# A nanobody against adenine phosphoribosyltransferase

An arginine stands out at this site on bacterial adenine phosphoribosyltransferase, a positive charge on a helix close to a pair of aspartates. Nearby lie several leucines and a loop rich in threonine and glycine. All structures and outcomes here are computed predictions, not experimental measurements.

Target sequence: MNKNAELIKSVIADVPDFPVKGILFRDITPLLADNRLYRLASEMMAEPFRDRPIDYVACVESRGFIFGGLIAEHLGAGFIPIRKKGKLPRETVSEDYGLEYGKDTIEVHTDAFSKGKHVLIVDDLLATGGTVQAAAKLVERAGGVVSGMTFLIELSELNGKELISEYNYASVIKY

Starting nanobody: QVQLQESGGGLVQAGGSLRLSCAASGNIFGFYVMGWYRQAPGKEREFVAAIEDTGGTAYADSVKGRFTISRDNAKNTVYLQMNSLKPEDTAVYYCASLYDGYWGQGTQVTVSS

This is the structural model for those sequences.
Amino acid sequence: MNKNAELIKSVIADVPDFPVKGILFRDITPLLADNRLYRLASEMMAEPFRDRPIDYVACVESRGFIFGGLIAEHLGAGFIPIRKKGKLPRETVSEDYGLEYGKDTIEVHTDAFSKGKHVLIVDDLLATGGTVQAAAKLVERAGGVVSGMTFLIELSELNGKELISEYNYASVIKY
Amino acid sequence: QVQLQESGGGLVQAGGSLRLSCAASGNIFGFYVMGWYRQAPGKEREFVAAIEDTGGTAYADSVKGRFTISRDNAKNTVYLQMNSLKPEDTAVYYCASLYDGYWGQGTQVTVSS
Repeated sequence: MNKNAELIKSVIADVPDFPVKGILFRDITPLLADNRLYRLASEMMAEPFRDRPIDYVACVESRGFIFGGLIAEHLGAGFIPIRKKGKLPRETVSEDYGLEYGKDTIEVHTDAFSKGKHVLIVDDLLATGGTVQAAAKLVERAGGVVSGMTFLIELSELNGKELISEYNYASVIKY
Repeated sequence: QVQLQESGGGLVQAGGSLRLSCAASGNIFGFYVMGWYRQAPGKEREFVAAIEDTGGTAYADSVKGRFTISRDNAKNTVYLQMNSLKPEDTAVYYCASLYDGYWGQGTQVTVSS
């Protein structure tokens, strides 16, 4: 892990994390509040994809939006929101995910991507992989090409990378 | 302020079942991923199962097929259904908000042979 990743992780890891009731385990708000660290984290998320053609950054609400705008700026890409069902006006394409019927649907505008344009999917956290897998399917159904996925934090114990094994992905911090 | 309260632990014979519950109070930015960890005496805490607010799940290999995690977002409650319990499942089980790092106090599960 490079020095910048260690710095970002150290700010998060300074929060008490032992199995004691009420202890905040992984609080990113100190990172977000420090402009230098916030920019650094966003730049690190973008860096693995800098030399690729990326036309759009697609972000899953709401936490993916925190970094998505800065990453889009770093890459010279447009920003496309992916939102839960009913949050976007105009015509949308939808994708269901999760185990329970009708519980969790995400949407993107049908006209969000010109056919064949390259899309980087951004979220702050890779956990089980289910949400980002659904986002990738949604981008593809809307005509985009998923060129990669980037995350600030990966929860390695949940092995979410297996659900996205067909895609290139990067994470800045692994837990 | 977030509080996580586990319940449903106890003593059960091998092959039996238990259902753990975790009631969460407070609305915070990080209830997107909830999960269960366990810690047996003298061992490190280990991952058991996790569930995203959207329903995606993950399980440790040692519990796949025997344990099922679920959530009821209307009640702010996460469940762990534990079937076909083995003595090796004996541990304190902790509910956690994995992104924000909140933990419950734990509930003891003891599986006798």

Numbering runs sequentially along each chain, without an antibody scheme. The nanobody starts with CDR1 against that arginine, target Arg63, and CDR2 on the target loop around Thr128. CDR3 runs along the backbone of target Phe25 and Arg26, while the framework meets target Glu157 and Leu158. Each trial mutates the best nanobody so far, the parent sequence, and is compared with it.

## The aspartate pair and the threonine loop

Trial 1 changes Tyr32 to Arg in CDR1 and Gly56 to Ser in CDR2, making a better predicted binder. The tyrosine hydrogen-bonds to target Ser62 and rests on Arg63, whereas the arginine forms salt bridges with target Asp123 and Asp124 and lies against Leu125. Ser56 adds hydrogen bonds to target Thr128 and the Gly130 backbone. Both mutations supply complementary polar groups, so either could be responsible, and both enter the parent sequence.

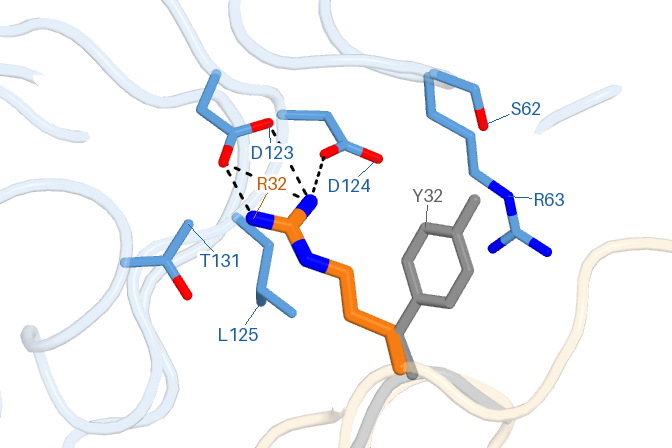
Tyr32 to Arg near target Arg63, Asp123, Asp124 and Leu125, with the old side chain gray, the new one orange and target residues blue. In every panel, a dashed line is a polar contact in that particular model; a bond that most other predictions lack is treated as absent in the text.

Trial 2 combines Arg32 to Tyr, Ser56 to Gly and, in CDR3, Asp100 to Glu, a step backward in predicted binding. The reversions remove the salt bridges and the serine's hydrogen bonds. Glu100 also lacks the backbone pairing that Asp100 makes with target Arg26. The result fits the value of the first trial's contacts, though the third mutation clouds the comparison.

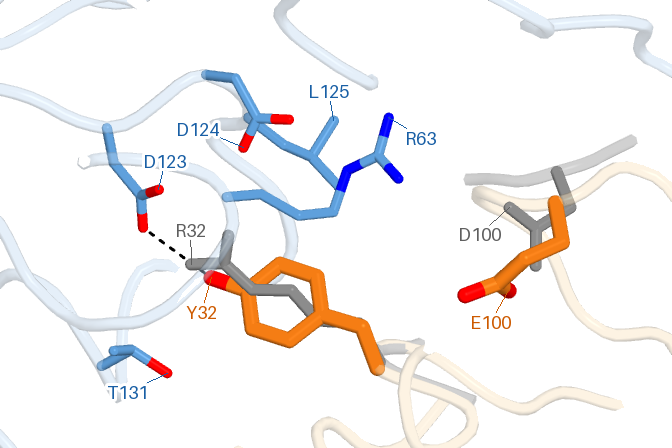
Arg32 to Tyr and Asp100 to Glu, shown with target Arg63, Asp123, Asp124 and Leu125.

## CDR3 and the edges of the interface

In trial 3, Ala58 to Leu in CDR2 and Gly101 to Thr in CDR3 weaken the modelled association. Leu58 keeps the alanine's contact with target Leu158 but loses Thr128. Thr101 hydrogen-bonds to the backbone of target Leu24 and Arg26, which the glycine only grazes, yet neighboring nanobody Tyr102 and Trp103 lose hold of Leu24. The new bonds may simply displace existing ones.

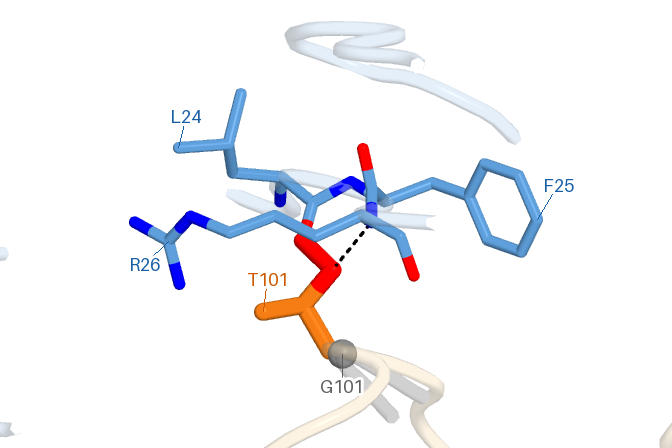
Gly101 to Thr beside target Leu24, Phe25 and Arg26.

Trial 4 pairs Arg32 to Tyr with Tyr99 to Met in CDR3, and the predicted interface is about as good as before. The salt bridges go, as does the hydrogen bond from Tyr99 to target Asp124. In a shifted pose, Met99 nestles against target Leu125 and Leu155 and pairs with the Arg26 backbone. A gain may be offsetting a loss, and the parent sequence stays.

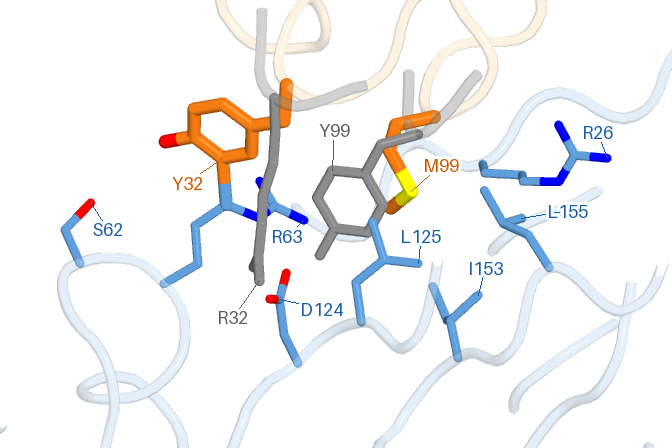
Tyr99 to Met and Arg32 to Tyr among target Arg26, Arg63, Asp124, Leu125 and Leu155.

Trial 5, Val33 to Arg in CDR1 with Gly101 to Ser, is strongly unfavorable for predicted binding. No reliable pose emerges, so there are no new contacts to interpret. Val33 normally sits on target Ala127, where a long, charged side chain may not fit, but the serine could also contribute.

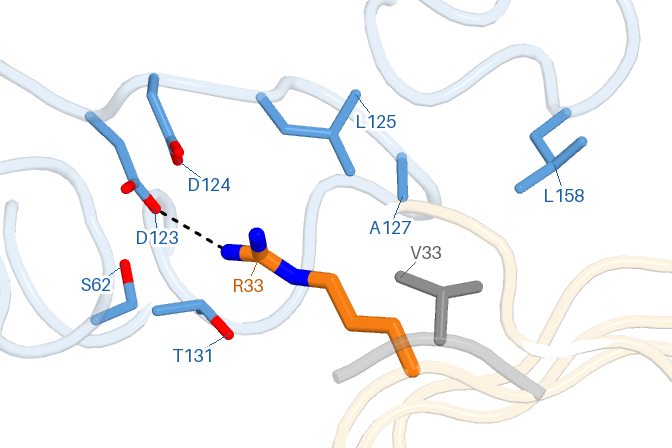
Val33 to Arg near target Asp124, Leu125, Ala127 and Thr131.

Trial 6 brings Asp53 to Leu in CDR2, with Tyr99 to Arg and Tyr102 to Ile in CDR3, and gives a roughly equivalent predicted binder. The pose moves, and Arg99 reaches target Asp123 and Asp124, at the price of approaching the like-charged Arg63. Nanobody Arg32 loses Asp124, Leu53 gives up the aspartate's salt bridge to target Lys84, and Ile102 cannot keep the backbone pairing with target Leu24. The gains and losses seem to cancel, and nothing is retained.

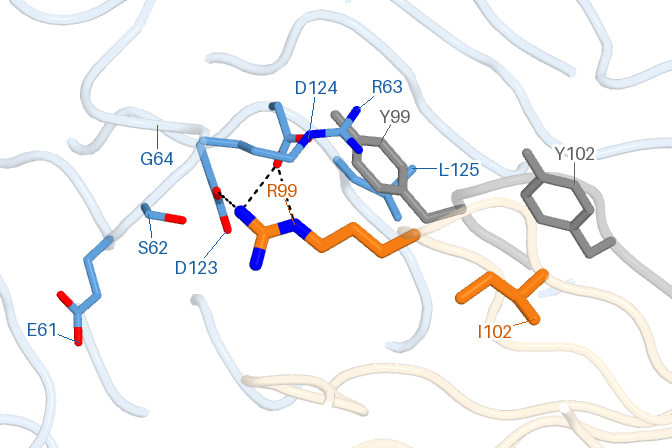
Tyr99 to Arg and Tyr102 to Ile, shown with target Arg63, Asp123, Asp124 and Leu125.

In trial 7, Asn27 to Tyr in CDR1 and Ala50 to Tyr in CDR2 are a long step backward in predicted binding. The complex has no trustworthy pose. Asn27 only brushes target Arg63, but Ala50 lies directly against target Leu158, so crowding by a ring at position 50 is the more plausible cause.

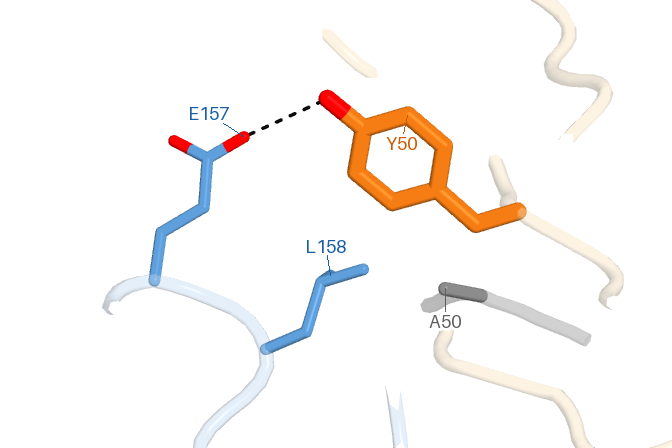
Ala50 to Tyr beside target Glu157 and Leu158.

Trial 8 changes Asp53 to Gly, Leu98 to Tyr and Gly101 to Leu, weakening the modelled association. The salt bridge to target Lys84 disappears. In CDR3, Tyr98 touches target Leu155 in place of Leu158 and loses the backbone hydrogen bond to Arg26, as does nanobody Asp100. Leu101 settles on target Phe25 and Arg26, but the added bulk may be what shifts the pose.

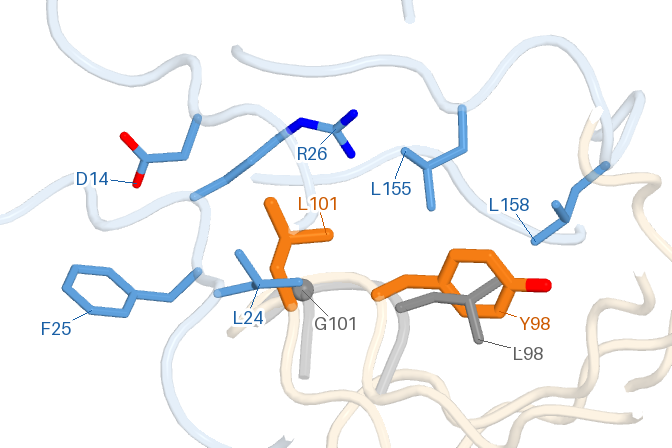
Gly101 to Leu and Leu98 to Tyr near target Phe25, Arg26, Leu155 and Leu158.

With Leu98 to Ile and Tyr99 to Met in trial 9, the predicted interface is essentially level with that of the parent sequence, which stays. Met99 again finds target Leu125 and Leu155 as the pose shifts. Ile98, branched closer to its backbone, loses the leucine's contacts with target Arg26 and Leu158, perhaps canceling any benefit.

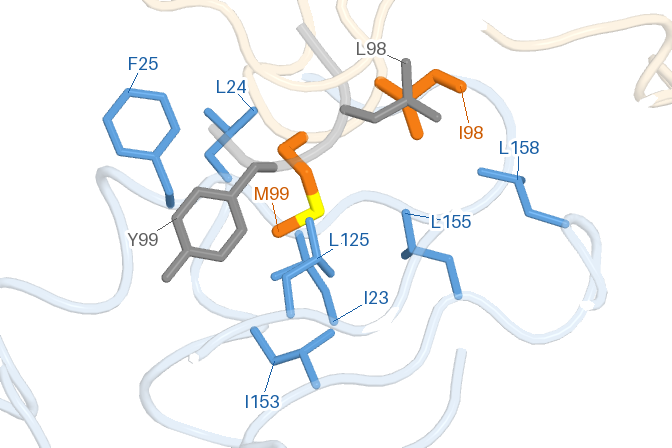
Tyr99 to Met and Leu98 to Ile among target Leu125, Ile153, Leu155 and Leu158.

Trial 10 combines Tyr99 to Met with Asp100 to Glu and is favorable for predicted binding. Met99 trades the tyrosine's contacts with target Arg63 and Asp124 for Arg26 and Leu155, keeping Leu125 and Ile153. In the shifted pose it also pairs with the Arg26 backbone, as Asp100 did, while Glu100 hardly touches the target. A flexible, nonpolar side chain plausibly suits this hydrophobic patch, and this time nanobody Arg32 and Leu98 are both intact. The methionine is not tested alone, however, and both mutations join the parent sequence.

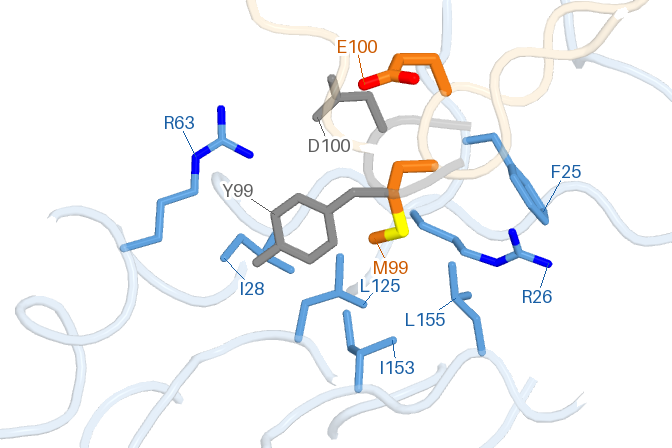
Tyr99 to Met and Asp100 to Glu near target Arg26, Leu125, Ile153 and Leu155.

## Around target Leu158 and the hydrophobic patch

Trial 11, Ala50 to Ile with Gly101 to Asn, makes a much poorer predicted binder. No dependable pose is found. The alanine lies against target Leu158 and the glycine skims Phe25, and either spot may lack room for a larger residue.

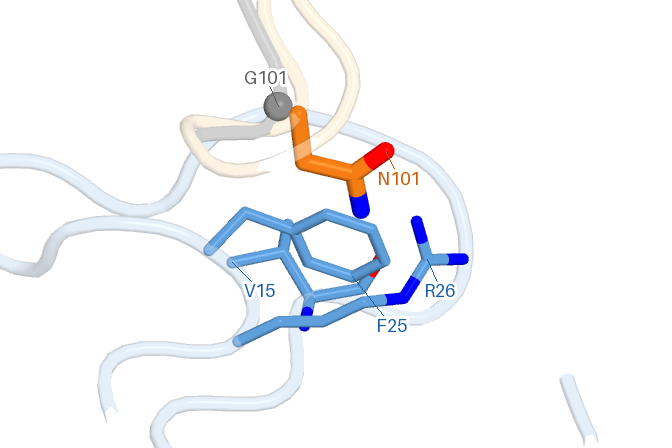
Gly101 to Asn near target Val15, Phe25 and Arg26, with the variant laid onto the earlier design's pose.

In trial 12, Ala50 to Leu and Ser56 to Asn set predicted binding far back. Leu50 still touches target Leu158, but the pose shifts and nanobody Phe47 loses that same leucine. Asn56 rests on target Thr128 without the serine's hydrogen bond. Extra bulk at position 50 may push the surfaces apart, which would fit the tyrosine and isoleucine results too.

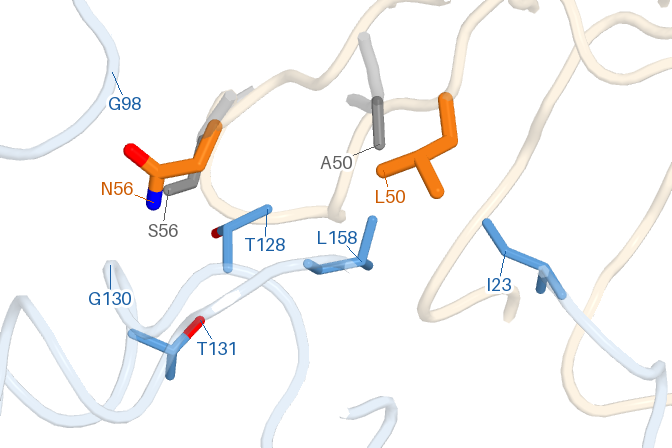
Ser56 to Asn and Ala50 to Leu beside target Thr128, Gly130, Thr131 and Leu158.

Trial 13 changes Ala58 to Gln and Met99 to Tyr, loosening the modelled association. Gln58 hydrogen-bonds to the backbone of target Leu158 but leaves Thr128. Tyr99 recovers target Arg63 and Asp124, while both it and nanobody Leu98 are now out of contact with target Leu155. The new polar contacts apparently do not repay the lost packing.

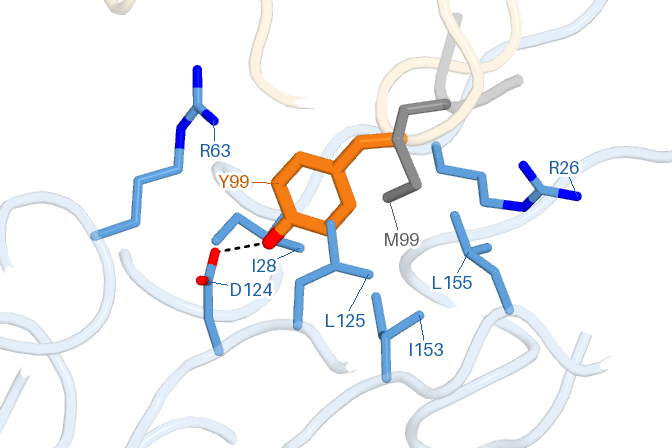
Met99 to Tyr among target Arg26, Arg63, Asp124, Leu125 and Leu155.

## The rim and the CDR2 flank

Trial 14 introduces Gly30 to Tyr in CDR1, Gly101 to Asp and Tyr102 to Trp, and the predicted interface is worse. Tyr30 reaches target Phe18 and Pro19 from a position with no stable contact before, Trp102 meets target Ile23, and Asp101 only grazes Arg26. As the pose moves, nanobody Leu98 loses target Leu155 and Met99 loses Leu125. Contacts at the rim seem to come at the center's expense.

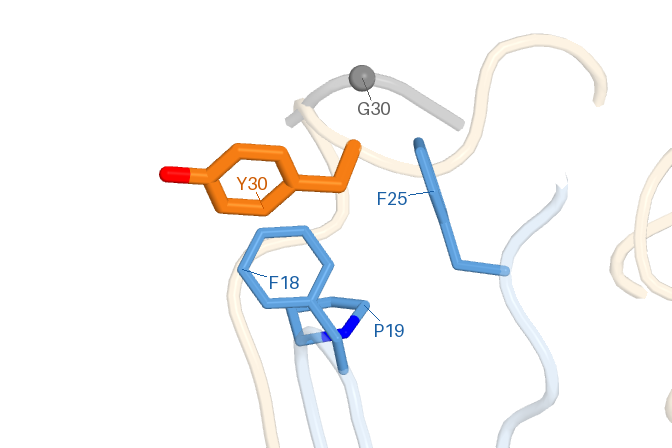
Gly30 to Tyr near target Phe18, Pro19 and Phe25, with the old binder laid onto the new pose.

Trial 15, with Ile28 to Thr and Gly30 to Arg in CDR1 and Thr57 to Pro in CDR2, is favorable for predicted binding. Neither CDR1 position holds a lasting contact before or after, and Pro57, like the threonine, just brushes target Thr128. Framework Lys64 gains a salt bridge to target Glu162, while nanobody Thr54 and Met99 each give up a contact. Proline may stiffen CDR2, but the contacts do not clearly explain the gain. All three mutations pass into the parent sequence.

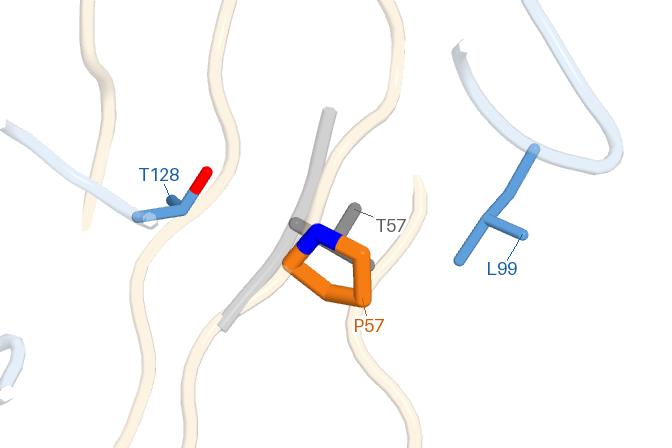
Thr57 to Pro beside target Leu99 and Thr128.

In trial 16, Pro57 to Ser, Met99 to Trp and Tyr102 to Thr make a far poorer predicted binder. Ser57 remains peripheral, and Thr102 loses the tyrosine's contact with target Gly22. Trp99 meets target Ile28, Leu125 and Ile153 but leaves Arg26 and Leu155. The framework also loses its bonds to target Glu157 and Glu162, so the large, rigid ring may be unseating that flank.

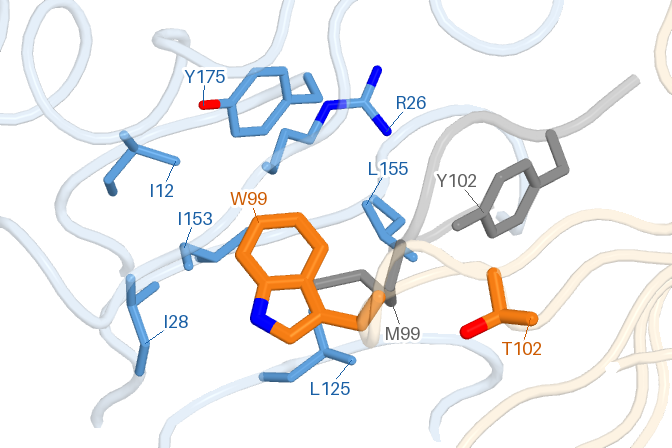
Met99 to Trp and Tyr102 to Thr, shown with target Ile28, Leu125, Ile153 and Leu155.

Trial 17, Ala58 to Asn with Gly101 to Gln, is a large step backward in predicted binding. Asn58 keeps the alanine's contacts and adds a hydrogen bond to the target Leu158 backbone, while Gln101 scarcely touches the target. Yet the pose shifts, nanobody Leu98 and Met99 lose target Arg26, and the salt bridge to Glu162 breaks. Enlarging either small residue may disturb the overall fit.

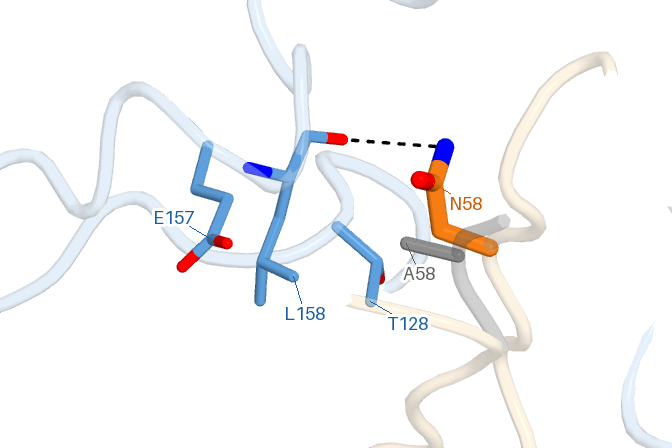
Ala58 to Asn beside target Thr128, Glu157 and Leu158.

## What the target wants

The best design comes from trial 15 and carries Thr28, Arg30, Arg32, Ser56, Pro57, Met99 and Glu100. It is predicted to bind far better than the starting nanobody, though confidence in its interface is only moderate.

Final nanobody: QVQLQESGGGLVQAGGSLRLSCAASGNTFRFRVMGWYRQAPGKEREFVAAIEDTGSPAYADSVKGRFTISRDNAKNTVYLQMNSLKPEDTAVYYCASLMEGYWGQGTQVTVSS

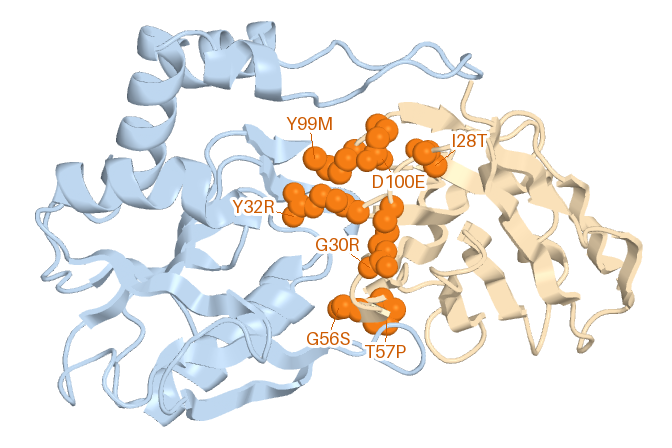
The final complex, with the target pale blue, the binder pale orange and side chains that differ from the start as orange spheres.

The predictions favor a positive side chain at nanobody position 32 to meet target Asp124, even with Arg63 nearby. In CDR3 they favor leucine at 98 and flexible methionine at 99, which together hold target Arg26 and cover Leu125, Leu155 and Leu158. The target's threonine loop suits hydrogen-bonding partners, here Glu52 and Ser56. The framework completes the interface, with Phe47 on target Leu158, Tyr37 bonded to Glu157 and Lys64 paired with Glu162.

The predictions also favor keeping nanobody Ala50, Ala58 and Gly101 small. Every variant that enlarges one of them fares worse, most consistently by a wide margin at position 50, although each carries other mutations too. Arginine at 33 and tryptophan at 99 look risky with the same caveat, as do added rim contacts that draw CDR3 off the target's hydrophobic patch.